The target is the putative pterin-4-alpha-carbinolamine dehydratase of Ephemeroptericola cinctiostellae.

Target sequence: MVDVSDELKNSVECLSGWDHDVLFSMIHKTFVFKNFNQAFGFMTRVALYAEQVNHHPDWRNAWNTVHVILTTVDVGGLTIKDVAMAEFMDGVHSQIQAF

Starting antibody Fv, numbered sequentially along each chain (heavy residues are prefixed H: and light residues L:, while target residues have no prefix): VH: QVQLQQSDAELVKPGASVKISCKASGYTFTGFGIHWAKQKPEQGLEWIGYINTRSGDTKYNEKFKGKATLTADKSSSTAYMQLNSLTSEDSAVYFCKRSGDYHWGQGTTLTVSS VL: DIQMTQSPASLSVSVGETVTITCRASENIRRLIAWYQQKQGKSPQLLVYAINKLLDGVPSRFSGSGSGTQYSLKINSLQSEDFGSYYCQHDWFNVLTFGGGTRLEIK

Co-folded model of the target and the binder:
Amino acid sequence: MVDVSDELKNSVECLSGWDHDVLFSMIHKTFVFKNFNQAFGFMTRVALYAEQVNHHPDWRNAWNTVHVILTTVDVGGLTIKDVAMAEFMDGVHSQIQAF
Amino acid sequence: QVQLQQSDAELVKPGASVKISCKASGYTFTGFGIHWAKQKPEQGLEWIGYINTRSGDTKYNEKFKGKATLTADKSSSTAYMQLNSLTSEDSAVYFCKRSGDYHWGQGTTLTVSS
Amino acid sequence: DIQMTQSPASLSVSVGETVTITCRASENIRRLIAWYQQKQGKSPQLLVYAINKLLDGVPSRFSGSGSGTQYSLKINSLQSEDFGSYYCQHDWFNVLTFGGGTRLEIK
């Protein structure tokens, strides 16, 4: 049987720009945008996805900056839902930056 | 097993520069950043800064901007801290620490003496 | 930047006593706190993280508590090996803040 935690570790290591806090069992990343419009647009798109998949980030916005923490509270640690959310956020960020 | 091995103690003259190393083993170096901290004799710990070992991006305590420069070499799994324009106030033990974890290097003692 | 105020700065106590060390943060730190013990000449060693979780191998006489801006480390029935320095630490997106430290000495 493949160890689910090893597959999860590999998936987390493939994430670009996310920091893994092993002690608190979370990943986090800071997104910086050109202005508030872009930061809020990012959060709005992520919020729609978060509600669709019933998995929500712990985040804070100040002006052009969004600080994101991802963990799965029910599990008390990381799950594939956290990795999927991180990948979605990276995708939205990349699309906004190309604009 | 996660280990952070720091370079040996240094004795240097005022005005010089020094580069302290922190060699990582037992994990994927680019998977975690590295913090640096200063501790003067019988005093507390003071955060110097952080480096993202994958991107090279840094964060500094404002107090150490211009004093410390953090770099990382992926090929050798080693983080470095350069301290410039040394004075006696820079005499301390310097630690590296893995980000998001509890593993510390053994410390490097720097003595700045004329 | 977040400030961590640790008290007391030092304590002189006897083996068997109970001590409490406190850290006050300048703002809510969301349970993101760790407590370290440091012996002279050694690197810090983790005791307690996430307020009240003990690292494996840490004696149960150590406990943490707190919320919001105030957090404490308690040592029940102090042992001779518990003397040394203690630090609280907060980590916010890879910016570390240490408390000023508490030196615990034999009376």

However plausible, the structures and binding effects described here are computed, not measured.

## Candidate 1

H:Gly33Ser (CDR-H1) and H:Asp57Glu (CDR-H2) replace residues with no persistent target contact. Introduced into the binder, they lower the predicted affinity. H:Ser33 hydrogen-bonds to Asp19, while H:Glu57 stays off the target. Elsewhere, H:Thr28 gains a hydrogen bond to Glu13 and H:Phe32 meets His20. These gains do not explain the decline, and the starting design remains the baseline.

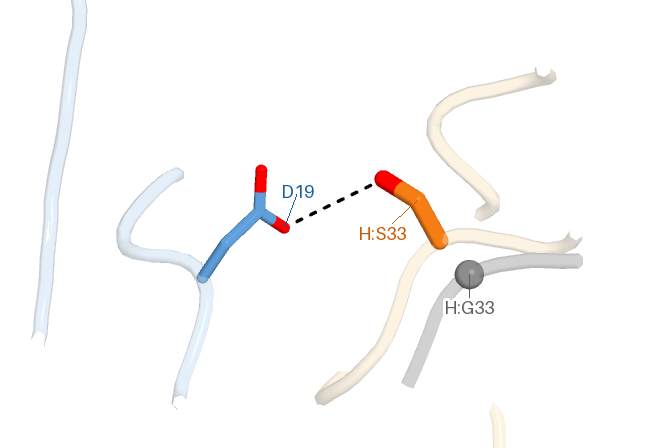
H:Gly33Ser beside Asp19, with the old side chain in gray, the new one in orange and target residues in blue. Dashes in these pictures mark polar contacts in a single prediction; the discussion ignores those that don't recur across predictions.

## Candidate 2

H:Gly33Ser is combined with L:Leu32Phe (CDR-L1) and L:Asp91His (CDR-L3). L:Leu32 rests against Phe24 in a target loop, and L:Asp91 lies near the similarly charged Asp21. Per the model, this set probably leaves affinity about unchanged, so it is not retained. L:Phe32 reaches Met26 and Ile69 as well as Phe24, and L:His91 hydrogen-bonds to Asp21. Both L:His91 and L:Tyr49 gain contact with Phe24, while H:Ser33 only grazes Asp19. The chemistry looks favorable, but gains and costs may cancel.

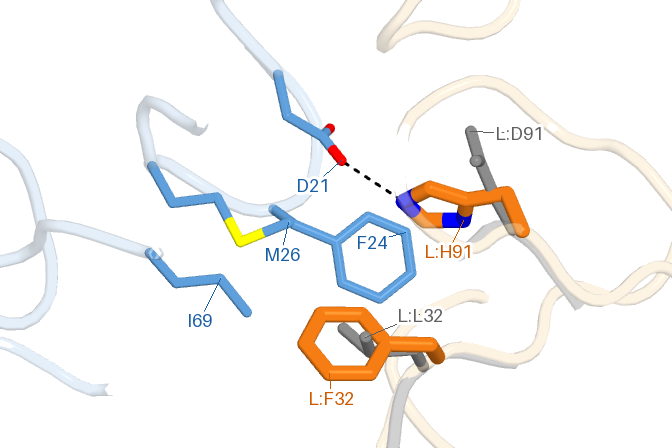
L:Leu32Phe and L:Asp91His with Asp21, Phe24, Met26 and Ile69.

## Candidate 3

L:Leu32Asn alters a contact with Phe24, and L:Phe93Trp (CDR-L3) enlarges a ring lying across the strand residues His28, Lys29, His67, Val68 and Ile69. According to the prediction, the variant binds far worse than the baseline. No reliable pose emerges. Asparagine probably suits the nonpolar Phe24 poorly, and tryptophan may not fit the strand surface, but their effects cannot be separated.

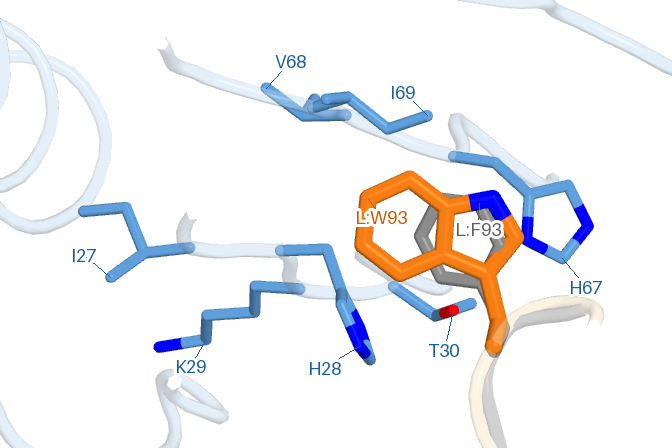
L:Phe93Trp, superposed on the baseline pose, with target residues including His28, Lys29, His67 and Ile69.

## Candidate 4

L:Phe93Trp, at the same strand contact, is paired with H:Thr28Asn (CDR-H1), where threonine makes no lasting contact. Modelled binding is likely much looser than that of the baseline, and the complex cannot be placed with confidence. Tryptophan is shared with candidate 3, which suggests that this site fits the smaller phenyl ring, although the mutation is never tested alone.

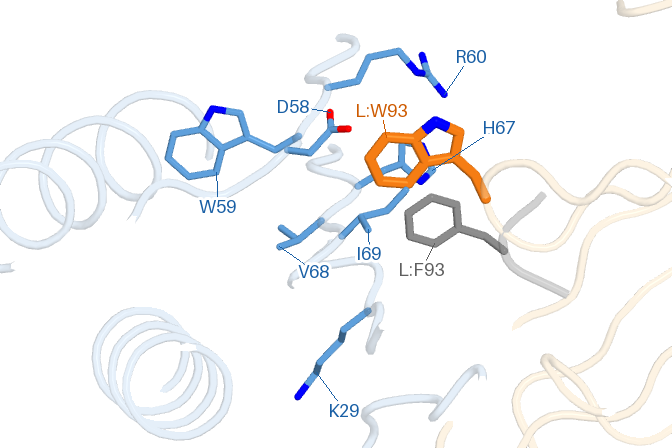
L:Phe93Trp with target residues including Lys29, Arg60, His67 and Ile69.

## Candidate 5

H:Gly100Arg (CDR-H3), L:Leu32Gly and L:Asn94His (CDR-L3) are applied together. H:Gly100 forms backbone-to-backbone hydrogen bonds with Val22 and Leu23, L:Leu32 contacts Phe24, and L:Asn94 hydrogen-bonds to Asp19. The predicted effect is a large reduction in binding, with no dependable pose. Arginine may obstruct the close backbone approach, and glycine at L:32 leaves no side chain to cover Phe24.

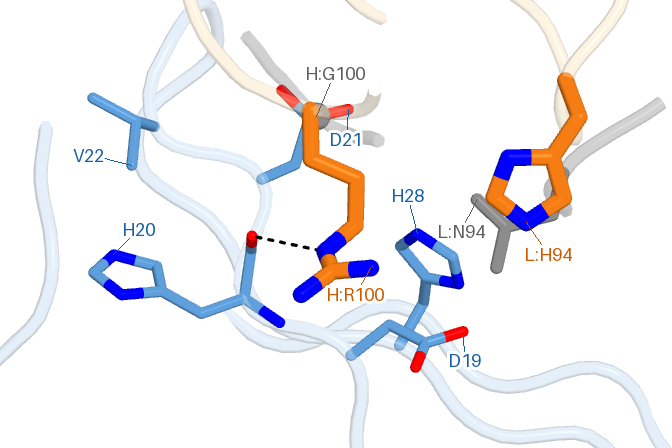
H:Gly100Arg and L:Asn94His with Asp19, His20, Asp21, Val22 and His28.

## Candidate 6

H:Gly100Ser adds a small side chain at the backbone pairing, and L:Tyr49His replaces a framework ring that lies against Leu23. Together they severely compromise the computed affinity. The binding mode is unresolved. Even serine may be too large at H:100, or the smaller, more polar histidine may shield Leu23 poorly.

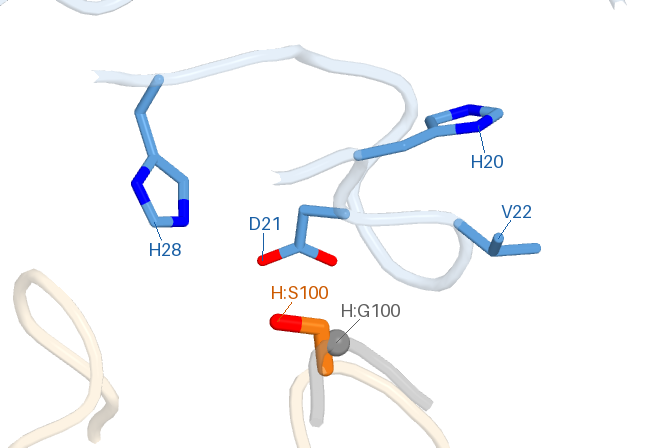
H:Gly100Ser with His20, Asp21, Val22 and His28.

## Candidate 7

L:Arg30Tyr (CDR-L1) replaces the salt-bridge partner of Asp58, and L:Ala50Leu (CDR-L2) enlarges a residue touching Phe24. The model indicates that the pair probably lowers affinity sharply, and it yields no trustworthy pose. Tyrosine cannot supply the positive charge, and leucine may crowd a space suited to a methyl group.

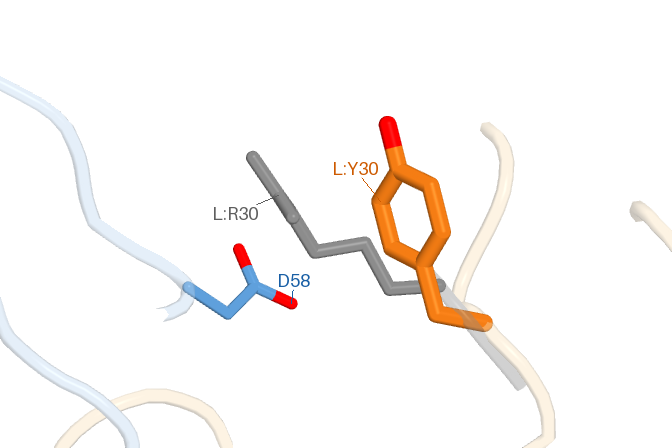
L:Arg30Tyr beside Asp58.

## Candidate 8

This candidate carries H:Asp57Lys, H:Gly100Ser and H:Tyr102Glu (CDR-H3). H:Asp57 has no steady partner, H:Gly100 pairs with the backbone of Val22 and Leu23, and H:Tyr102 brushes Leu23. The variant is predicted to bind much worse than the baseline, and its orientation is uncertain. The recurrence of H:Gly100Ser casts suspicion on that mutation, although a carboxylate near the hydrophobic Leu23 could also be costly.

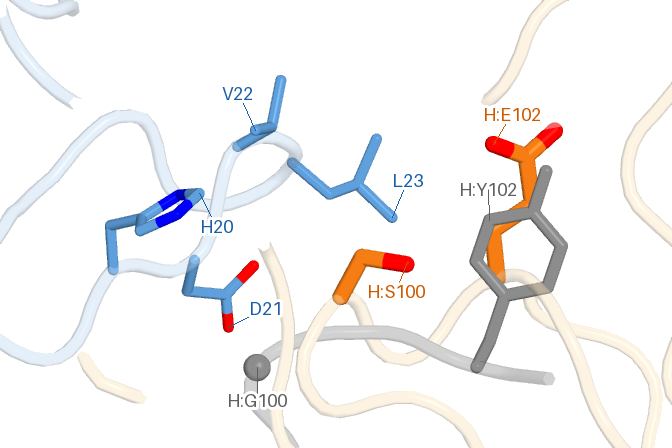
H:Gly100Ser and H:Tyr102Glu with His20, Asp21, Val22 and Leu23.

## Candidate 9

H:Gly33Ser and H:Asp57Glu, both at positions without stable contacts, are joined by L:Leu32Phe at the Phe24 contact. Computed binding is likely tighter than that of the baseline. L:Phe32 spans Phe24, Met26 and Ile69, H:Ser33 grazes Asp19, and H:Glu57 remains free of the target. Only L:Leu32Phe distinguishes this candidate from candidate 1, so it accounts for the gain in this background, probably by covering more of the hydrophobic patch. Its benefit may be offset by the other mutations in candidate 2. All three mutations enter the new baseline.

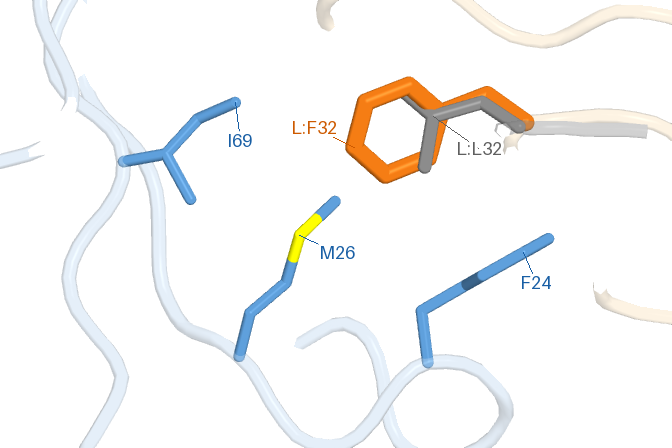
L:Leu32Phe with Phe24, Met26 and Ile69.

## Candidate 10

L:Arg31Tyr (CDR-L1) changes a residue in light contact with Phe24 and Met26, and L:Asp91His replaces the acid near Asp21. The prediction for this pair is reduced binding. L:Tyr31, L:His91 and L:Tyr49 all meet Phe24, and hydrogen bonds link L:His91 to Asp21, H:Thr28 to Glu13 and H:Ser33 to Asp19. The contacts do not account for the loss. As in candidate 2, removing the apparent charge repulsion brings no net benefit, and the baseline stands.

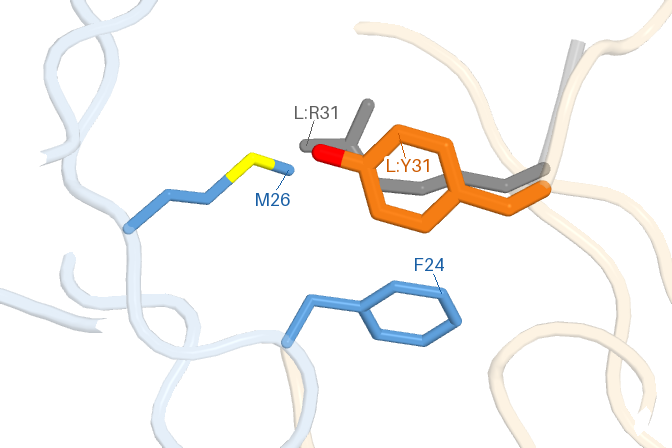
L:Arg31Tyr with Phe24 and Met26.

## Candidate 11

L:Ile33Leu (CDR-L1) alters a residue at the edge of Phe24, and L:Val95Trp (CDR-L3) one with no regular target contact. With both introduced, predicted affinity is greatly impaired and no credible pose is found. Lost contacts offer little explanation, but the mutations may distort the loops that present L:Phe32 and L:Phe93.

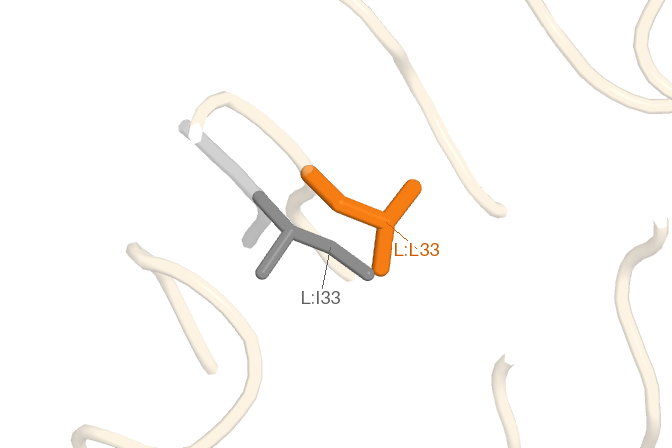
L:Ile33Leu, with no target residue near enough to be drawn.

## Candidate 12

L:Arg31Trp is combined with L:Asn94His. The arginine skims Phe24 and Met26, and the asparagine hydrogen-bonds to Asp19. Per the model, the combination probably lowers affinity. L:Trp31 hydrogen-bonds to the Phe24 backbone and lies against Phe24 and Thr71, L:His94 keeps the bond to Asp19, and L:Trp92 meets Ile69. However, L:Ala50 loses Phe24, L:Phe93 loses Lys29, and H:Arg54 loses a hydrogen bond to the Glu13 backbone. The larger rings may shift the binder at the expense of existing contacts, and neither is retained.

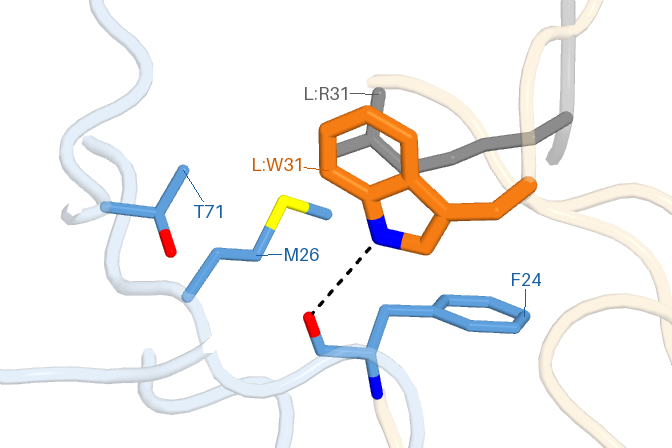
L:Arg31Trp with Phe24, Met26 and Thr71.

## Candidate 13

H:Ser33Gly reverts the serine that grazes Asp19, and H:Thr53Pro (CDR-H2) replaces a residue with no sustained contact. According to the prediction, this variant binds better than the baseline, which it now replaces. Neither new residue engages the target steadily, so any benefit is probably indirect. Proline may stiffen CDR-H2, or glycine may ease local packing, but the two are not tested separately.

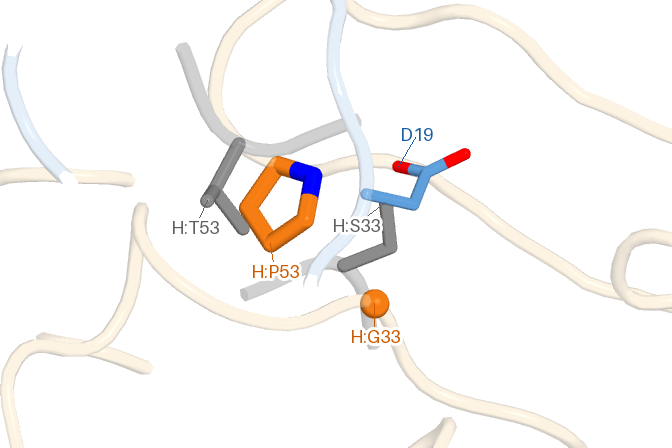
H:Ser33Gly and H:Thr53Pro with Asp19.

## Candidate 14

H:Gly100Phe and L:Arg30Leu alter the backbone pairing and the Asp58 salt bridge, respectively, while L:Asp56Thr (CDR-L2) changes a residue without a steady partner. The binder is modelled as far looser than the baseline and has no well-defined pose. This agrees with the earlier replacements at H:100 and L:30, and plausibly reflects crowding at the target loop, loss of the charge pair, or both.

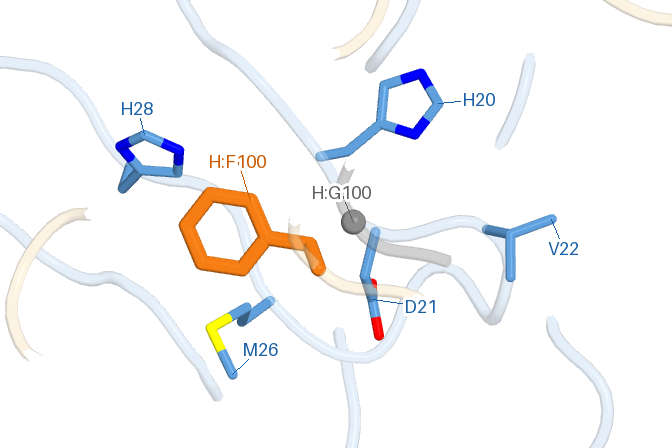
H:Gly100Phe with His20, Asp21, Val22, Met26 and His28.

## Candidate 15

The mutations are H:Asp101Trp (CDR-H3), L:Phe32Lys and L:Asp56Gln. H:Asp101 brushes Leu23, L:Phe32 covers Phe24, Met26 and Ile69, and L:Asp56 makes no stable contact. The computed result is a steep fall in binding, without a reliable pose. A charge on the hydrophobic patch is a likely contributor, consistent with the poor showing of the asparagine and glycine variants at L:32. Tryptophan could also disturb CDR-H3.

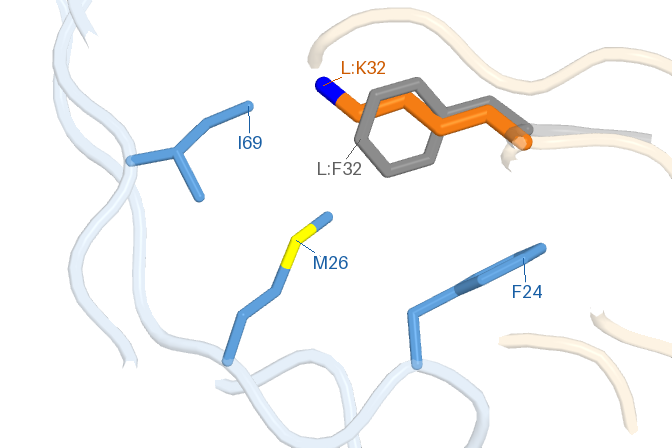
L:Phe32Lys, superposed on the baseline pose, with Phe24, Met26 and Ile69.

## Candidate 16

H:Tyr50Ser (CDR-H2) and L:Asn94Arg both involve Asp19, which the tyrosine touches lightly and the asparagine engages through a hydrogen bond. Introduced into the binder, they give a much lower predicted affinity. L:Arg94 lies against Asp19 and forms a salt bridge with it, H:Ser50 has no steady contact, and H:Thr28 gains a hydrogen bond to Glu13. The contacts leave the size of the drop unexplained. Arginine may be too bulky here, or losing the tyrosine ring may loosen the surrounding loops.

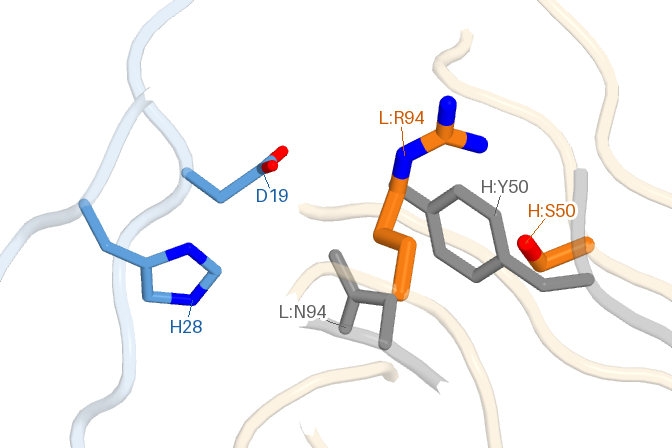
L:Asn94Arg and H:Tyr50Ser with Asp19 and His28.

## Candidate 17

L:Ala50Tyr enlarges the small residue against Phe24, and L:Asp91Tyr replaces the acid beside Asp21. The model suggests that affinity probably drops steeply, and it does not settle on a pose. The added rings may overfill the space around Phe24, in keeping with the leucine variant at L:50 in candidate 7.

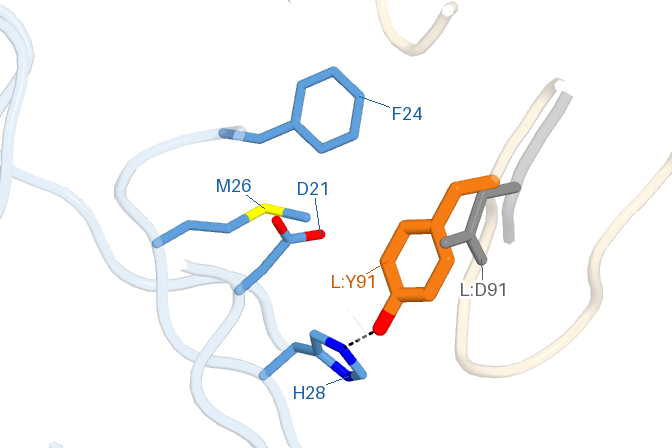
L:Asp91Tyr with Asp21, Phe24, Met26 and His28.

## Candidate 18

H:Asn52Tyr and H:Arg54Ile (both CDR-H2) accompany L:Tyr49Leu. H:Asn52 grazes Asp19, H:Arg54 grazes Glu13 and Leu15, and L:Tyr49 lies against Leu23. The variant is expected to bind far worse than the baseline, and its placement is unreliable. The less polar CDR-H2 may suit the acidic residues poorly, and leucine, like histidine earlier, may not reproduce the tyrosine's fit against Leu23.

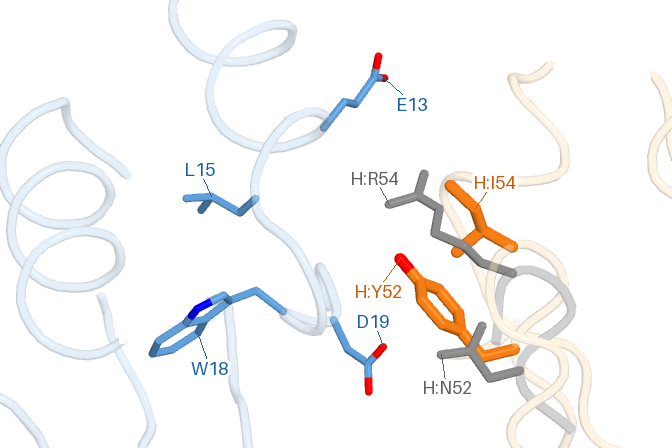
H:Arg54Ile and H:Asn52Tyr with Glu13, Leu15, Trp18 and Asp19.

## Final design and target preferences

The best design is candidate 13, which differs from the start by H:Thr53Pro, H:Asp57Glu and L:Leu32Phe. It is predicted to bind far better than the starting Fv, and its interface is modelled with moderate confidence.

Final sequence: VH: QVQLQQSDAELVKPGASVKISCKASGYTFTGFGIHWAKQKPEQGLEWIGYINPRSGETKYNEKFKGKATLTADKSSSTAYMQLNSLTSEDSAVYFCKRSGDYHWGQGTTLTVSS VL: DIQMTQSPASLSVSVGETVTITCRASENIRRFIAWYQQKQGKSPQLLVYAINKLLDGVPSRFSGSGSGTQYSLKINSLQSEDFGSYYCQHDWFNVLTFGGGTRLEIK

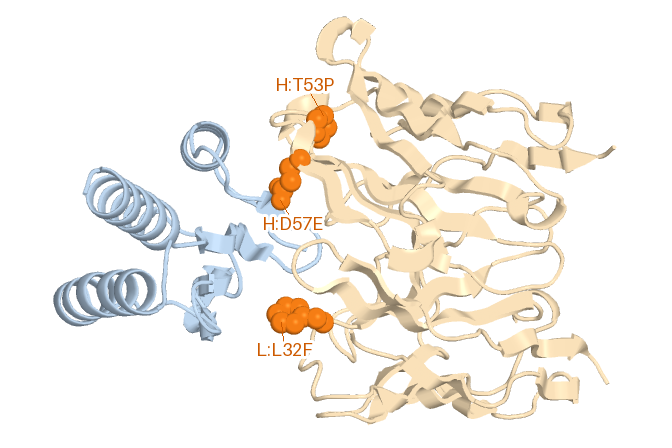
The whole final complex, with the target in pale blue, the binder in pale orange and side chains that differ from the start as orange spheres.

The predictions favor a binder that closely surrounds the target loop from Val22 to Phe24. Glycine at H:100 pairs with its backbone, H:Phe32 covers Val22, and L:Leu46 and L:Tyr49 cover Leu23. Phe24 is best met by a small residue at L:50 and a phenylalanine at L:32 that extends to Met26 and Ile69, the best-supported single gain. On the neighboring strands, the preferred arrangement has phenylalanine at L:93, with L:Trp92 against Arg60. The favored polar partners are L:Arg30 for Asp58, L:Arg31 for the Phe24 backbone and L:Asn94 for Asp19. Proline at H:53 with glycine at H:33 appears to help indirectly, whereas H:Glu57 has no demonstrated benefit of its own.

The predictions disfavor any tested side chain at H:100, glycine or polar residues at L:32, added bulk at L:31, L:50, L:93 or L:94, and replacement of L:Arg30 or L:Tyr49. These cautions are inferred from combined mutations. L:Asp91 is retained despite its proximity to Asp21, and extra hydrogen bonds or salt bridges do not by themselves ensure tighter predicted binding.